Scientist: The target is a DUF4367 domain-containing protein from a Peptococcaceae bacterium, with this sequence: MAGRVCQTAFFVVVALIIQYYYLQGSVKAMAGLFKPYQYNCGAYEISTEFPSSADLHLTPDIGENMLLNIYFTDNKLKYRGYIQLWLLDDVERFLKDSKAKSTYDFISFSRMKVELHNYTGYQEEWTADFGGTFISAKEYWLEIKKSGEAVRISFFSDTAEFSEQQNKIMNHVINSLHLTTNE

The starting minibinder is: MDKEEIEEVRKMARGFLPFYPDLTEEELEEFAKYLLERNPHFSKLSEEDKLSRVFISLDIFVRKRR

Predicted structure:
Amino acid sequence: MAGRVCQTAFFVVVALIIQYYYLQGSVKAMAGLFKPYQYNCGAYEISTEFPSSADLHLTPDIGENMLLNIYFTDNKLKYRGYIQLWLLDDVERFLKDSKAKSTYDFISFSRMKVELHNYTGYQEEWTADFGGTFISAKEYWLEIKKSGEAVRISFFSDTAEFSEQQNKIMNHVINSLHLTTNE
Amino acid sequence: MDKEEIEEVRKMARGFLPFYPDLTEEELEEFAKYLLERNPHFSKLSEEDKLSRVFISLDIFVRKRR
């Protein structure tokens, strides 16, 4: 089993939470740990915060039902993923249909309903074997029922499970998410 | 596998070029063949699953072959 978790970068993040008392200047280090990002996508503005080590790129739409696609990677903290805007009017049915057609070699899979900042949606978490490489995923699908769209945020790591530090980073990204509808 | 499936995978993989700036068109074609050989039912996958499969697999392909 291959582990891809970079302990050096996770040490920095964990140390900021636990060692704030013990490190003289931790306020500036924490302020530089997460950076804000903001993207306009027609009818929407999406903003969130990512670790300063993350590299984010808005990319061309590569699907018929995808209106926005932002890829991110973090070579120091060893996660990657995307933020997407999908044209969908029934996220639960879409996710169930997609799972039924999936040929992933799942080791584990769960889906649960979530509520974030007055938005409802689903969180999927899974681990799968991709030809000898384990991939762990945590994906959020947040419904925009007014317009028949959904925001997807997916995180991946090349490990059998996310580290606790990776989970805290993912939670920060999700908790800092702000979606504004432009009329 | 046929030409249309290869081109579909190549098109999807080009969306990830910002993260793999040295990736050539030859390597994209090699990746498409690699993916389709290991996923004979790729064309039957949902659009979401195709995207995830390409995104995840491309990174593995690049790391293992370079």
């Amino acid at each position: 089993m291959a582990g891809r978790v970079c302990q050096t970068a996770f040490f920095v993040v964990v140390a900021l939470i636990i060692q704030y008392y013990y490190l003289q200047g931790s306020v500036k280090a924490m302020a530089g740990l997460f950076k804000p990002y903001q993207y306009n996508c027609g009818a929407y503005e999406i903003s969130t915060e990512f670790p300063s080590s993350a590299d984010l790129h808005l990319t061309p739409d590569i699907g018929e039902n995808m209106l926005l696609n932002i890829y991110f990677t973090d070579n120091k903290l060893k996660y990657r993923g995307y933020i997407q805007l999908w044209l969908l009017d029934d996220v639960e049915r879409f996710l169930k249909d997609s799972k039924a057609k999936s040929t992933y070699d799942f080791i584990s899979f769960s889906r649960m309903k979530v509520e974030l900042h007055n938005y409802t949606g689903y969180q999927e978490e899974w681990t799968a074997d991709f030809g000898g490489t384990f991939i762990s995923a945590k994906e959020y699908w947040l419904e925009i029922k007014k317009s028949g769209e959904a925001v997807r945020i997916s995180f991946f790591s090349d490990t059998a499970e996310f580290s606790e530090q990776q989970n805290k980073i993912m939670n920060h990204v999700i908790n800092s998410l702000h979606l504004t509808t432009n009329e | 596998m046929d030409k249309e499936e290869i081109e579909e995978v190549r098109k999807m993989a080009r969306g990830f070029l910002p993260f793999y700036p040295d990736l050539t068109e030859e390597e994209l074609e090699e990746f498409a063949k690699y993916l389709l050989e290991r996923n004979p039912h790729f064309s039957k996958l949902s659009e979401e699953d195709k995207l995830s499969r390409v995104f995840i697999s491309l990174d593995i392909f690049v790391r293992k072959r370079r």

All structures and binding outcomes here come from a model, and none is a measurement.

What does D49Q do, in the binder's third helix?

Colleague: Predicted affinity increases. D49 hydrogen-bonds to the target's Y104, while the longer, neutral glutamine bonds to S102 in the same loop. Binder R53 also gains contact with target F130. Glutamine may simply fit this loop better, and Q49 enters the parent sequence.

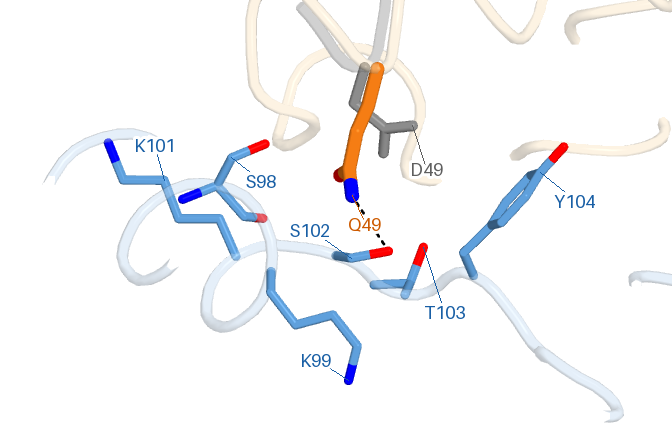
D49Q beside target S98, S102 and Y104, with the old side chain gray, the new one orange and target residues blue. Only one of the repeated predictions is pictured each time, with dashes for its possible hydrogen bonds; the description keeps to bonds found in a majority of the models.

Scientist: What about F16N in the first helix, with L51K in the third?

Colleague: Predicted binding is greatly reduced, and the model cannot place the binder reliably. In the parent sequence, F16 rests on target Y71, and L51 grazes target M66, Y71 and Q84. Making both polar may remove useful hydrophobic surface, though either edit could be responsible.

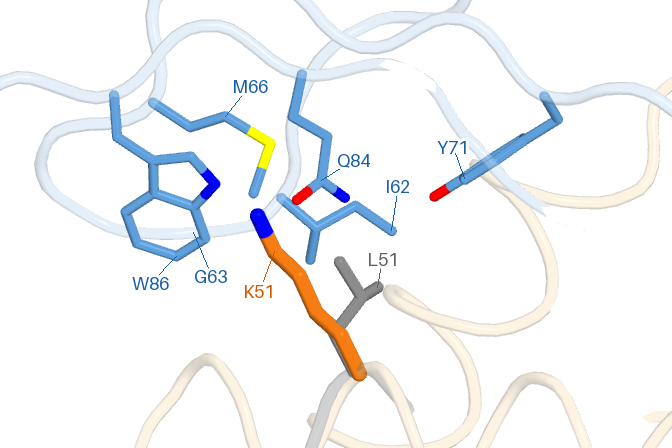
L51K near target M66, Y71 and Q84, with the variant laid onto the earlier design's pose.

Scientist: And L51H together with F55E?

Colleague: Again predicted affinity decreases sharply, with no dependable binding arrangement. Binder F55 normally lies against target Y71, R80, G81, Y82 and F156. A charged glutamate is probably a poor substitute on that largely aromatic patch, but the histidine may contribute too.

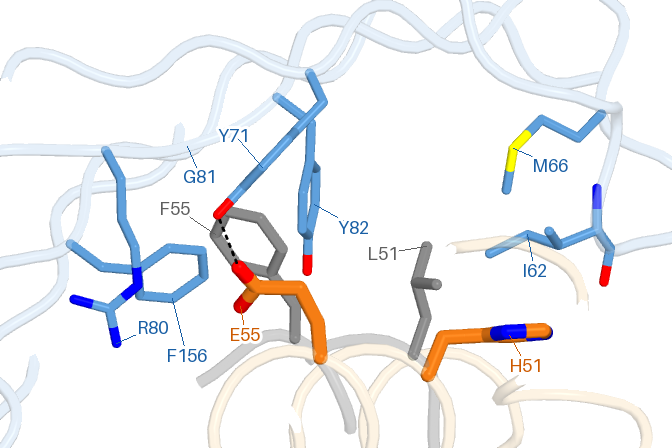
F55E and L51H among target M66, Y71, R80, Y82 and F156.

Scientist: How does S46W fare, in the loop before the third helix, alongside Q49N?

Colleague: Predicted binding is much reduced, and the binder's position becomes uncertain. The parent sequence hydrogen-bonds through S46 to target S98 and through Q49 to target S102. Tryptophan might crowd the site, or asparagine might fall short. The parent sequence stays as it is.

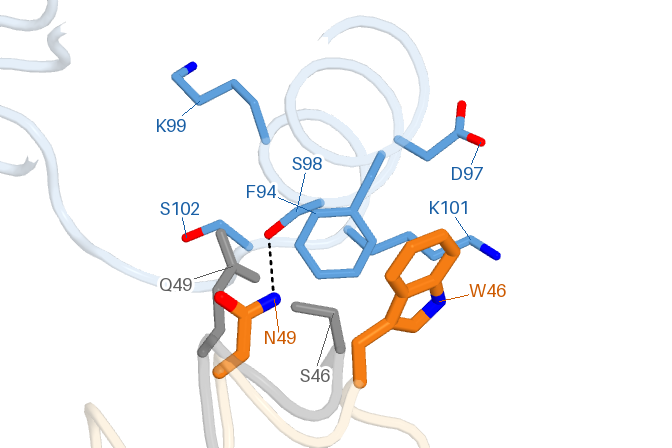
Q49N and S46W near target S98, K101 and S102.

Scientist: What if the only edit is S46L?

Colleague: Predicted binding is essentially unchanged. Leucine trades serine's hydrogen bond for packing against target S98 and K101, while binder Q49 shifts from target S102 to K101. The serine's bond therefore seems replaceable, but with no clear gain, S46 stays.

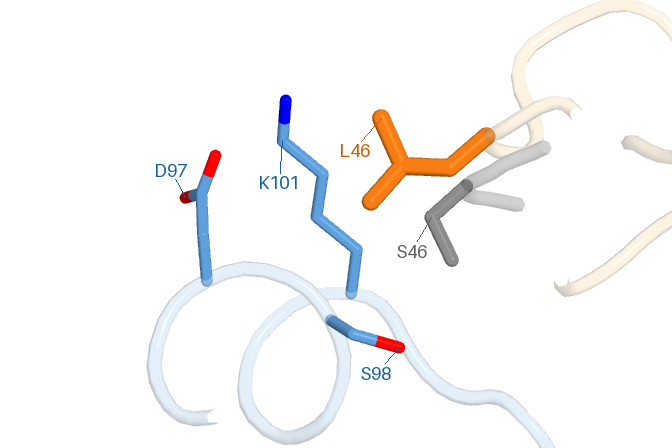
S46L beside target D97, S98 and K101.

Scientist: Now E47Y and I56M, both in the third helix?

Colleague: Predicted affinity decreases. E47 touches target G63, E64 and W86 and bonds to the backbone of E64, whereas tyrosine keeps only G63. Methionine retains I56's hydrophobic partners on the target, W126, F130, I135 and F156, and adds Y104, but the backbone hydrogen bond to R80 goes. Binder Q49 also leaves target S102. Any of these losses could matter, and neither edit is kept.

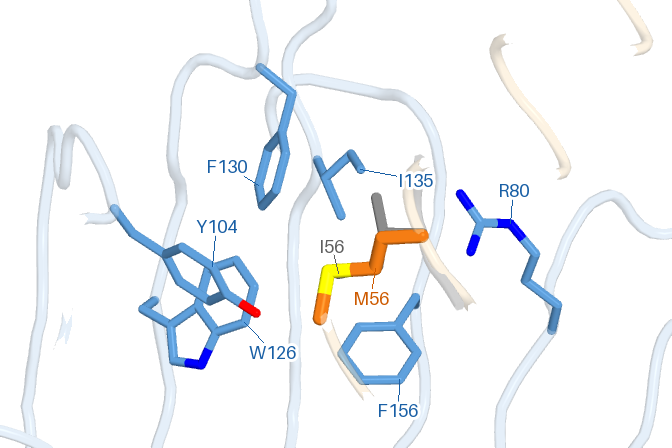
I56M among target R80, Y104, W126, F130, I135 and F156.

Scientist: What happens with the neighboring edits S52N and R53Y?

Colleague: This design improves predicted binding. S52 hydrogen-bonds to target Y82 and R152. Asparagine keeps both, adds a bond to E139 and touches F156. Its amide can donate and accept hydrogen bonds, which plausibly suits a site with both charges. Y53 meets target Y104 and F130 as arginine did, now with an aromatic ring. The credit cannot be divided, and both edits join the parent sequence.

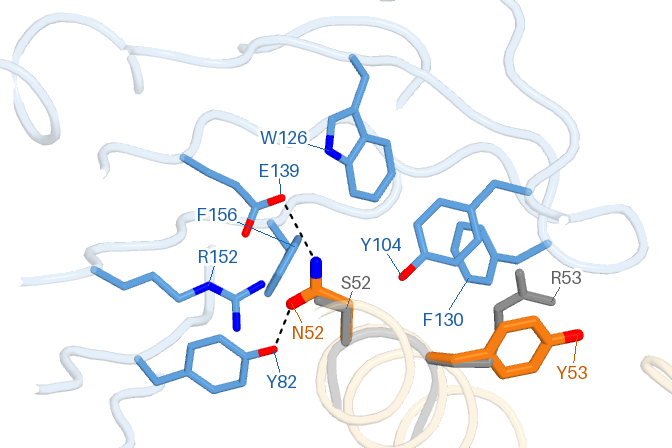
S52N and R53Y with target Y82, Y104, F130, E139, R152 and F156.

Scientist: From there, L51D and N52I?

Colleague: There is a large decrease in predicted affinity. L51, which now sits against target I62 and W86, becomes an aspartate that bonds to Y71 and Y82 instead. I52 still touches target Y82 and F156, but its side chain cannot hydrogen-bond to Y82, E139 or R152. The pair seems to put charge where hydrophobic contact is favored, and the reverse next door.

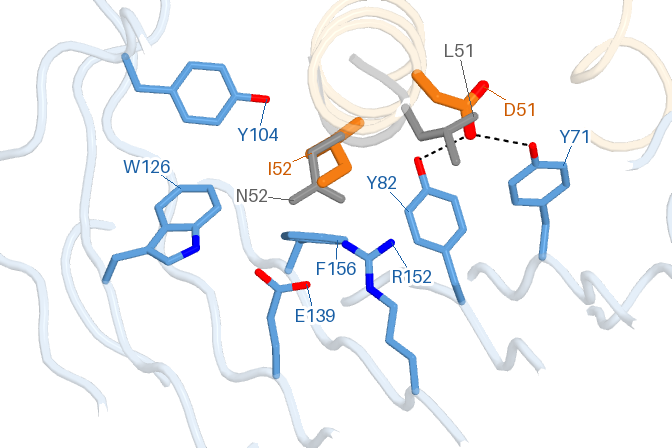
N52I and L51D near target Y71, Y82, E139, R152 and F156.

Scientist: How about the loop edit K44N with E47G?

Colleague: Predicted binding is reduced, so both are dropped. Position 44 only brushes target K101 either way. Glycine gives up E47's contact with target W86 and may also loosen the helix. Both designs that replace E47 lose that contact, which is suggestive, though each carries another edit.

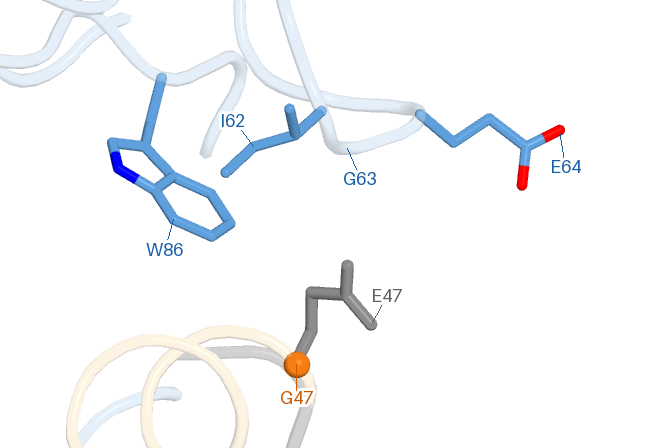
E47G near target I62, G63, E64 and W86.

Scientist: And F19S, in the loop after the first helix, with E48Y in the third?

Colleague: Predicted affinity stays about level. F19 spreads across target D55, H57, Y71, F72 and T73, while serine touches just Y71 and hydrogen-bonds to it. Y48 fills E48's place among target W86, F94, S98, W141 and R152, without the bond to S98 or the salt bridge to R152. Binder N52 loses its bonds to target Y82 and E139, while binder F55 gains packing. Gains and losses may cancel, and the parent sequence stands.

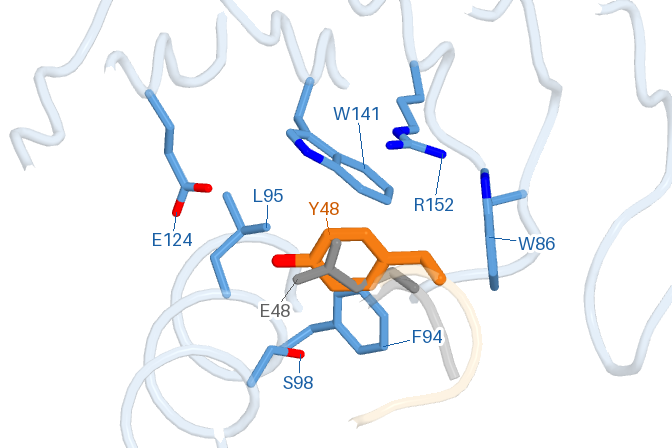
E48Y among target W86, F94, S98, W141 and R152.

Scientist: At the same positions, what do F19Q and E48D give?

Colleague: They increase predicted affinity, and both are carried forward. Q19 gives up phenylalanine's broad contact for packing and a backbone hydrogen bond at target Y71, and binder G15 gains a backbone bond to target T59. The shorter D48 still touches target W86, F94 and W141 and bonds to S98. It loses the R152 salt bridge but no longer sits close to the negative E139. That relief may help, as may the new backbone bonds.

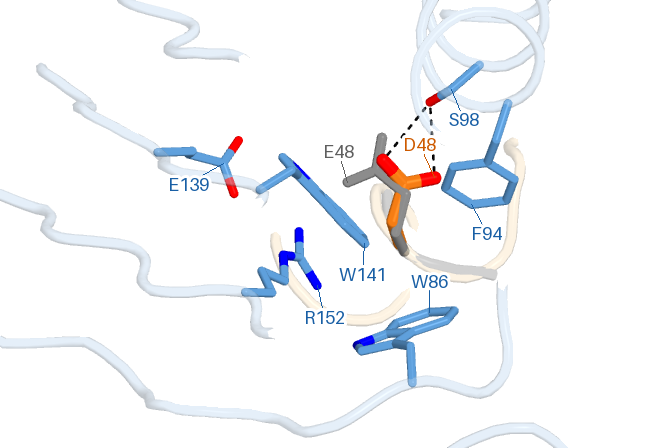
E48D with target W86, F94, S98, E139, W141 and R152.

Scientist: What about two loop edits, P18D and H41G?

Colleague: Predicted binding is improved, and the parent sequence takes both. P18 leans on target T59 and Y71, whereas D18 touches H57 and makes a backbone hydrogen bond to Y71. Unlike proline, aspartate has a backbone NH to offer, which may help this loop pair with the target strand. G41 has less contact with target T103 than histidine did, so contacts suggest no benefit from that edit.

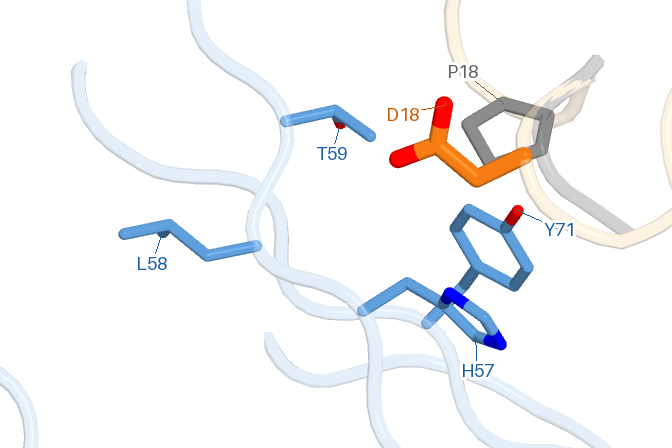
P18D beside target H57, T59 and Y71.

Scientist: How does a design with D48N and N52Q do?

Colleague: Its predicted affinity decreases. N48 bonds to target R152 but loses D48's contact with W141 and bond to S98. The longer Q52 keeps target Y82 and E139, but bonds to Y104 in place of R152. These similar side chains apparently rearrange the polar network unfavorably, and neither is adopted.

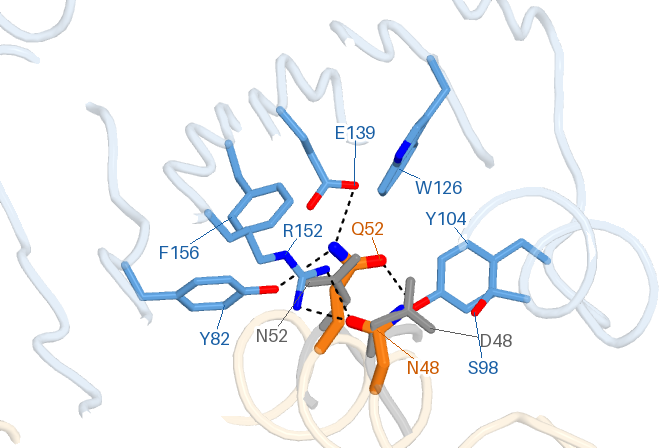
N52Q and D48N near target Y82, S98, Y104, E139 and R152.

Scientist: And D48I alone?

Colleague: Predicted binding is strongly reduced. Isoleucine touches target F94, W141 and R152, but loses D48's contact with W86 and its hydrogen bonds to S98 and R152. Farther away, binder G15 and F16 lose backbone bonds to target T59 and Y71. Tyrosine was tolerated here alongside F19S, so charge is probably not essential. Isoleucine's branched shape may fit poorly and shift the binder.

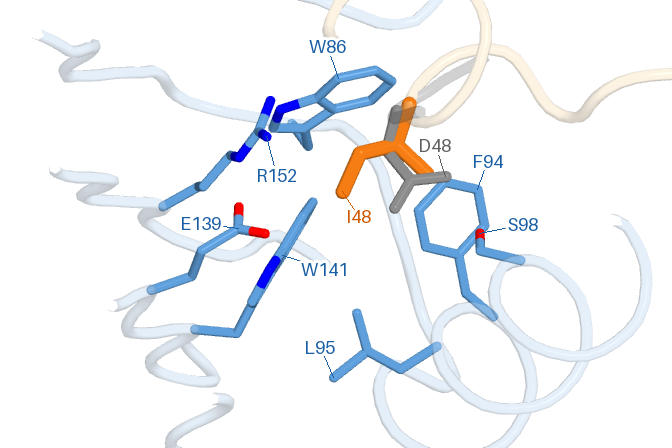
D48I among target W86, F94, S98, W141 and R152.

Scientist: What comes of Q19F with I60L in the third helix?

Colleague: Predicted affinity goes down. L60 meets target T133 just as I60 does. F19 regains its spread over target H57, Y71, F72 and T73, but the backbone bonds from binder G15, F16, D18 and Q19 to target T59 and Y71 disappear. Those bonds may be worth more than the ring's packing, although I60L could share the blame.

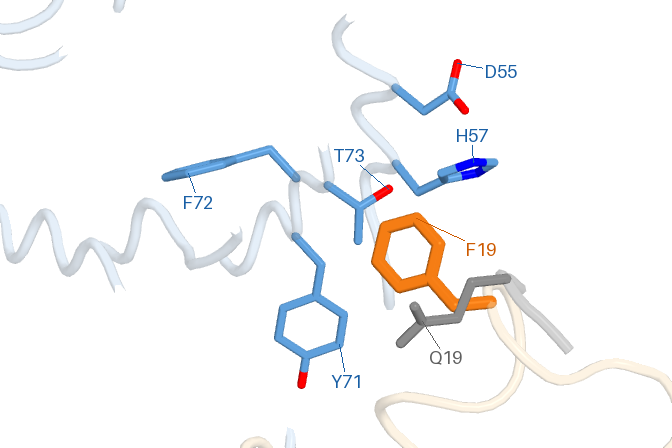
Q19F beside target H57, Y71, F72 and T73.

Scientist: Which design is best overall?

Colleague: The standing parent sequence, carrying P18D, F19Q, H41G, E48D, D49Q, S52N and R53Y. Its predicted binding is greatly improved over the start, and its interface is modelled with confidence: MDKEEIEEVRKMARGFLDQYPDLTEEELEEFAKYLLERNPGFSKLSEDQKLNYVFISLDIFVRKRR

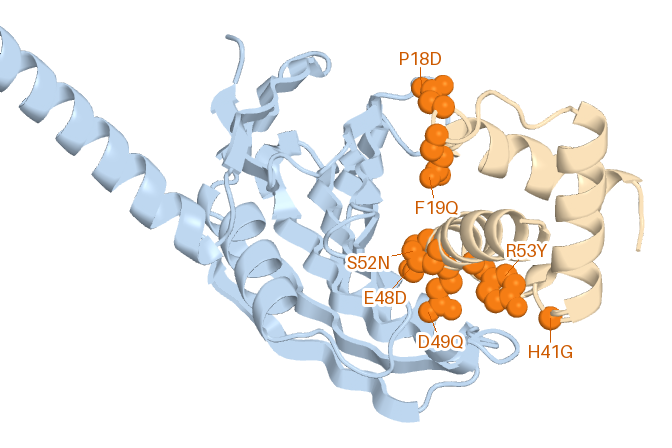
The whole final complex, with the target pale blue, the binder pale orange and side chains that differ from the start as orange spheres.

Scientist: So what does this target want from a binder?

Colleague: The predictions favor a third helix that mixes polar and hydrophobic side chains. On the polar side, D48 bonds to target S98 beside an aromatic pocket, Q49 reaches target S102, and N52 links target Y82, E139 and R152. On the hydrophobic side, binder L51, Y53, F55 and I56 cover target W86, Y104, F130, Y82 and F156. Binder D59 and R63 form salt bridges with target R80 and D158, though no edit tests them. At a second site, binder positions 15 to 19 offer backbone hydrogen bonds to target T59 and Y71, favoring aromatic F16 with polar residues at 18 and 19.

The clearest thing to avoid is isoleucine at 48. On the weaker evidence of paired edits, the predictions also disfavor polar or charged replacements at 16, 51 and 55, isoleucine or glutamine at 52, tryptophan at 46 combined with asparagine at 49, and giving up E47's contact with target W86.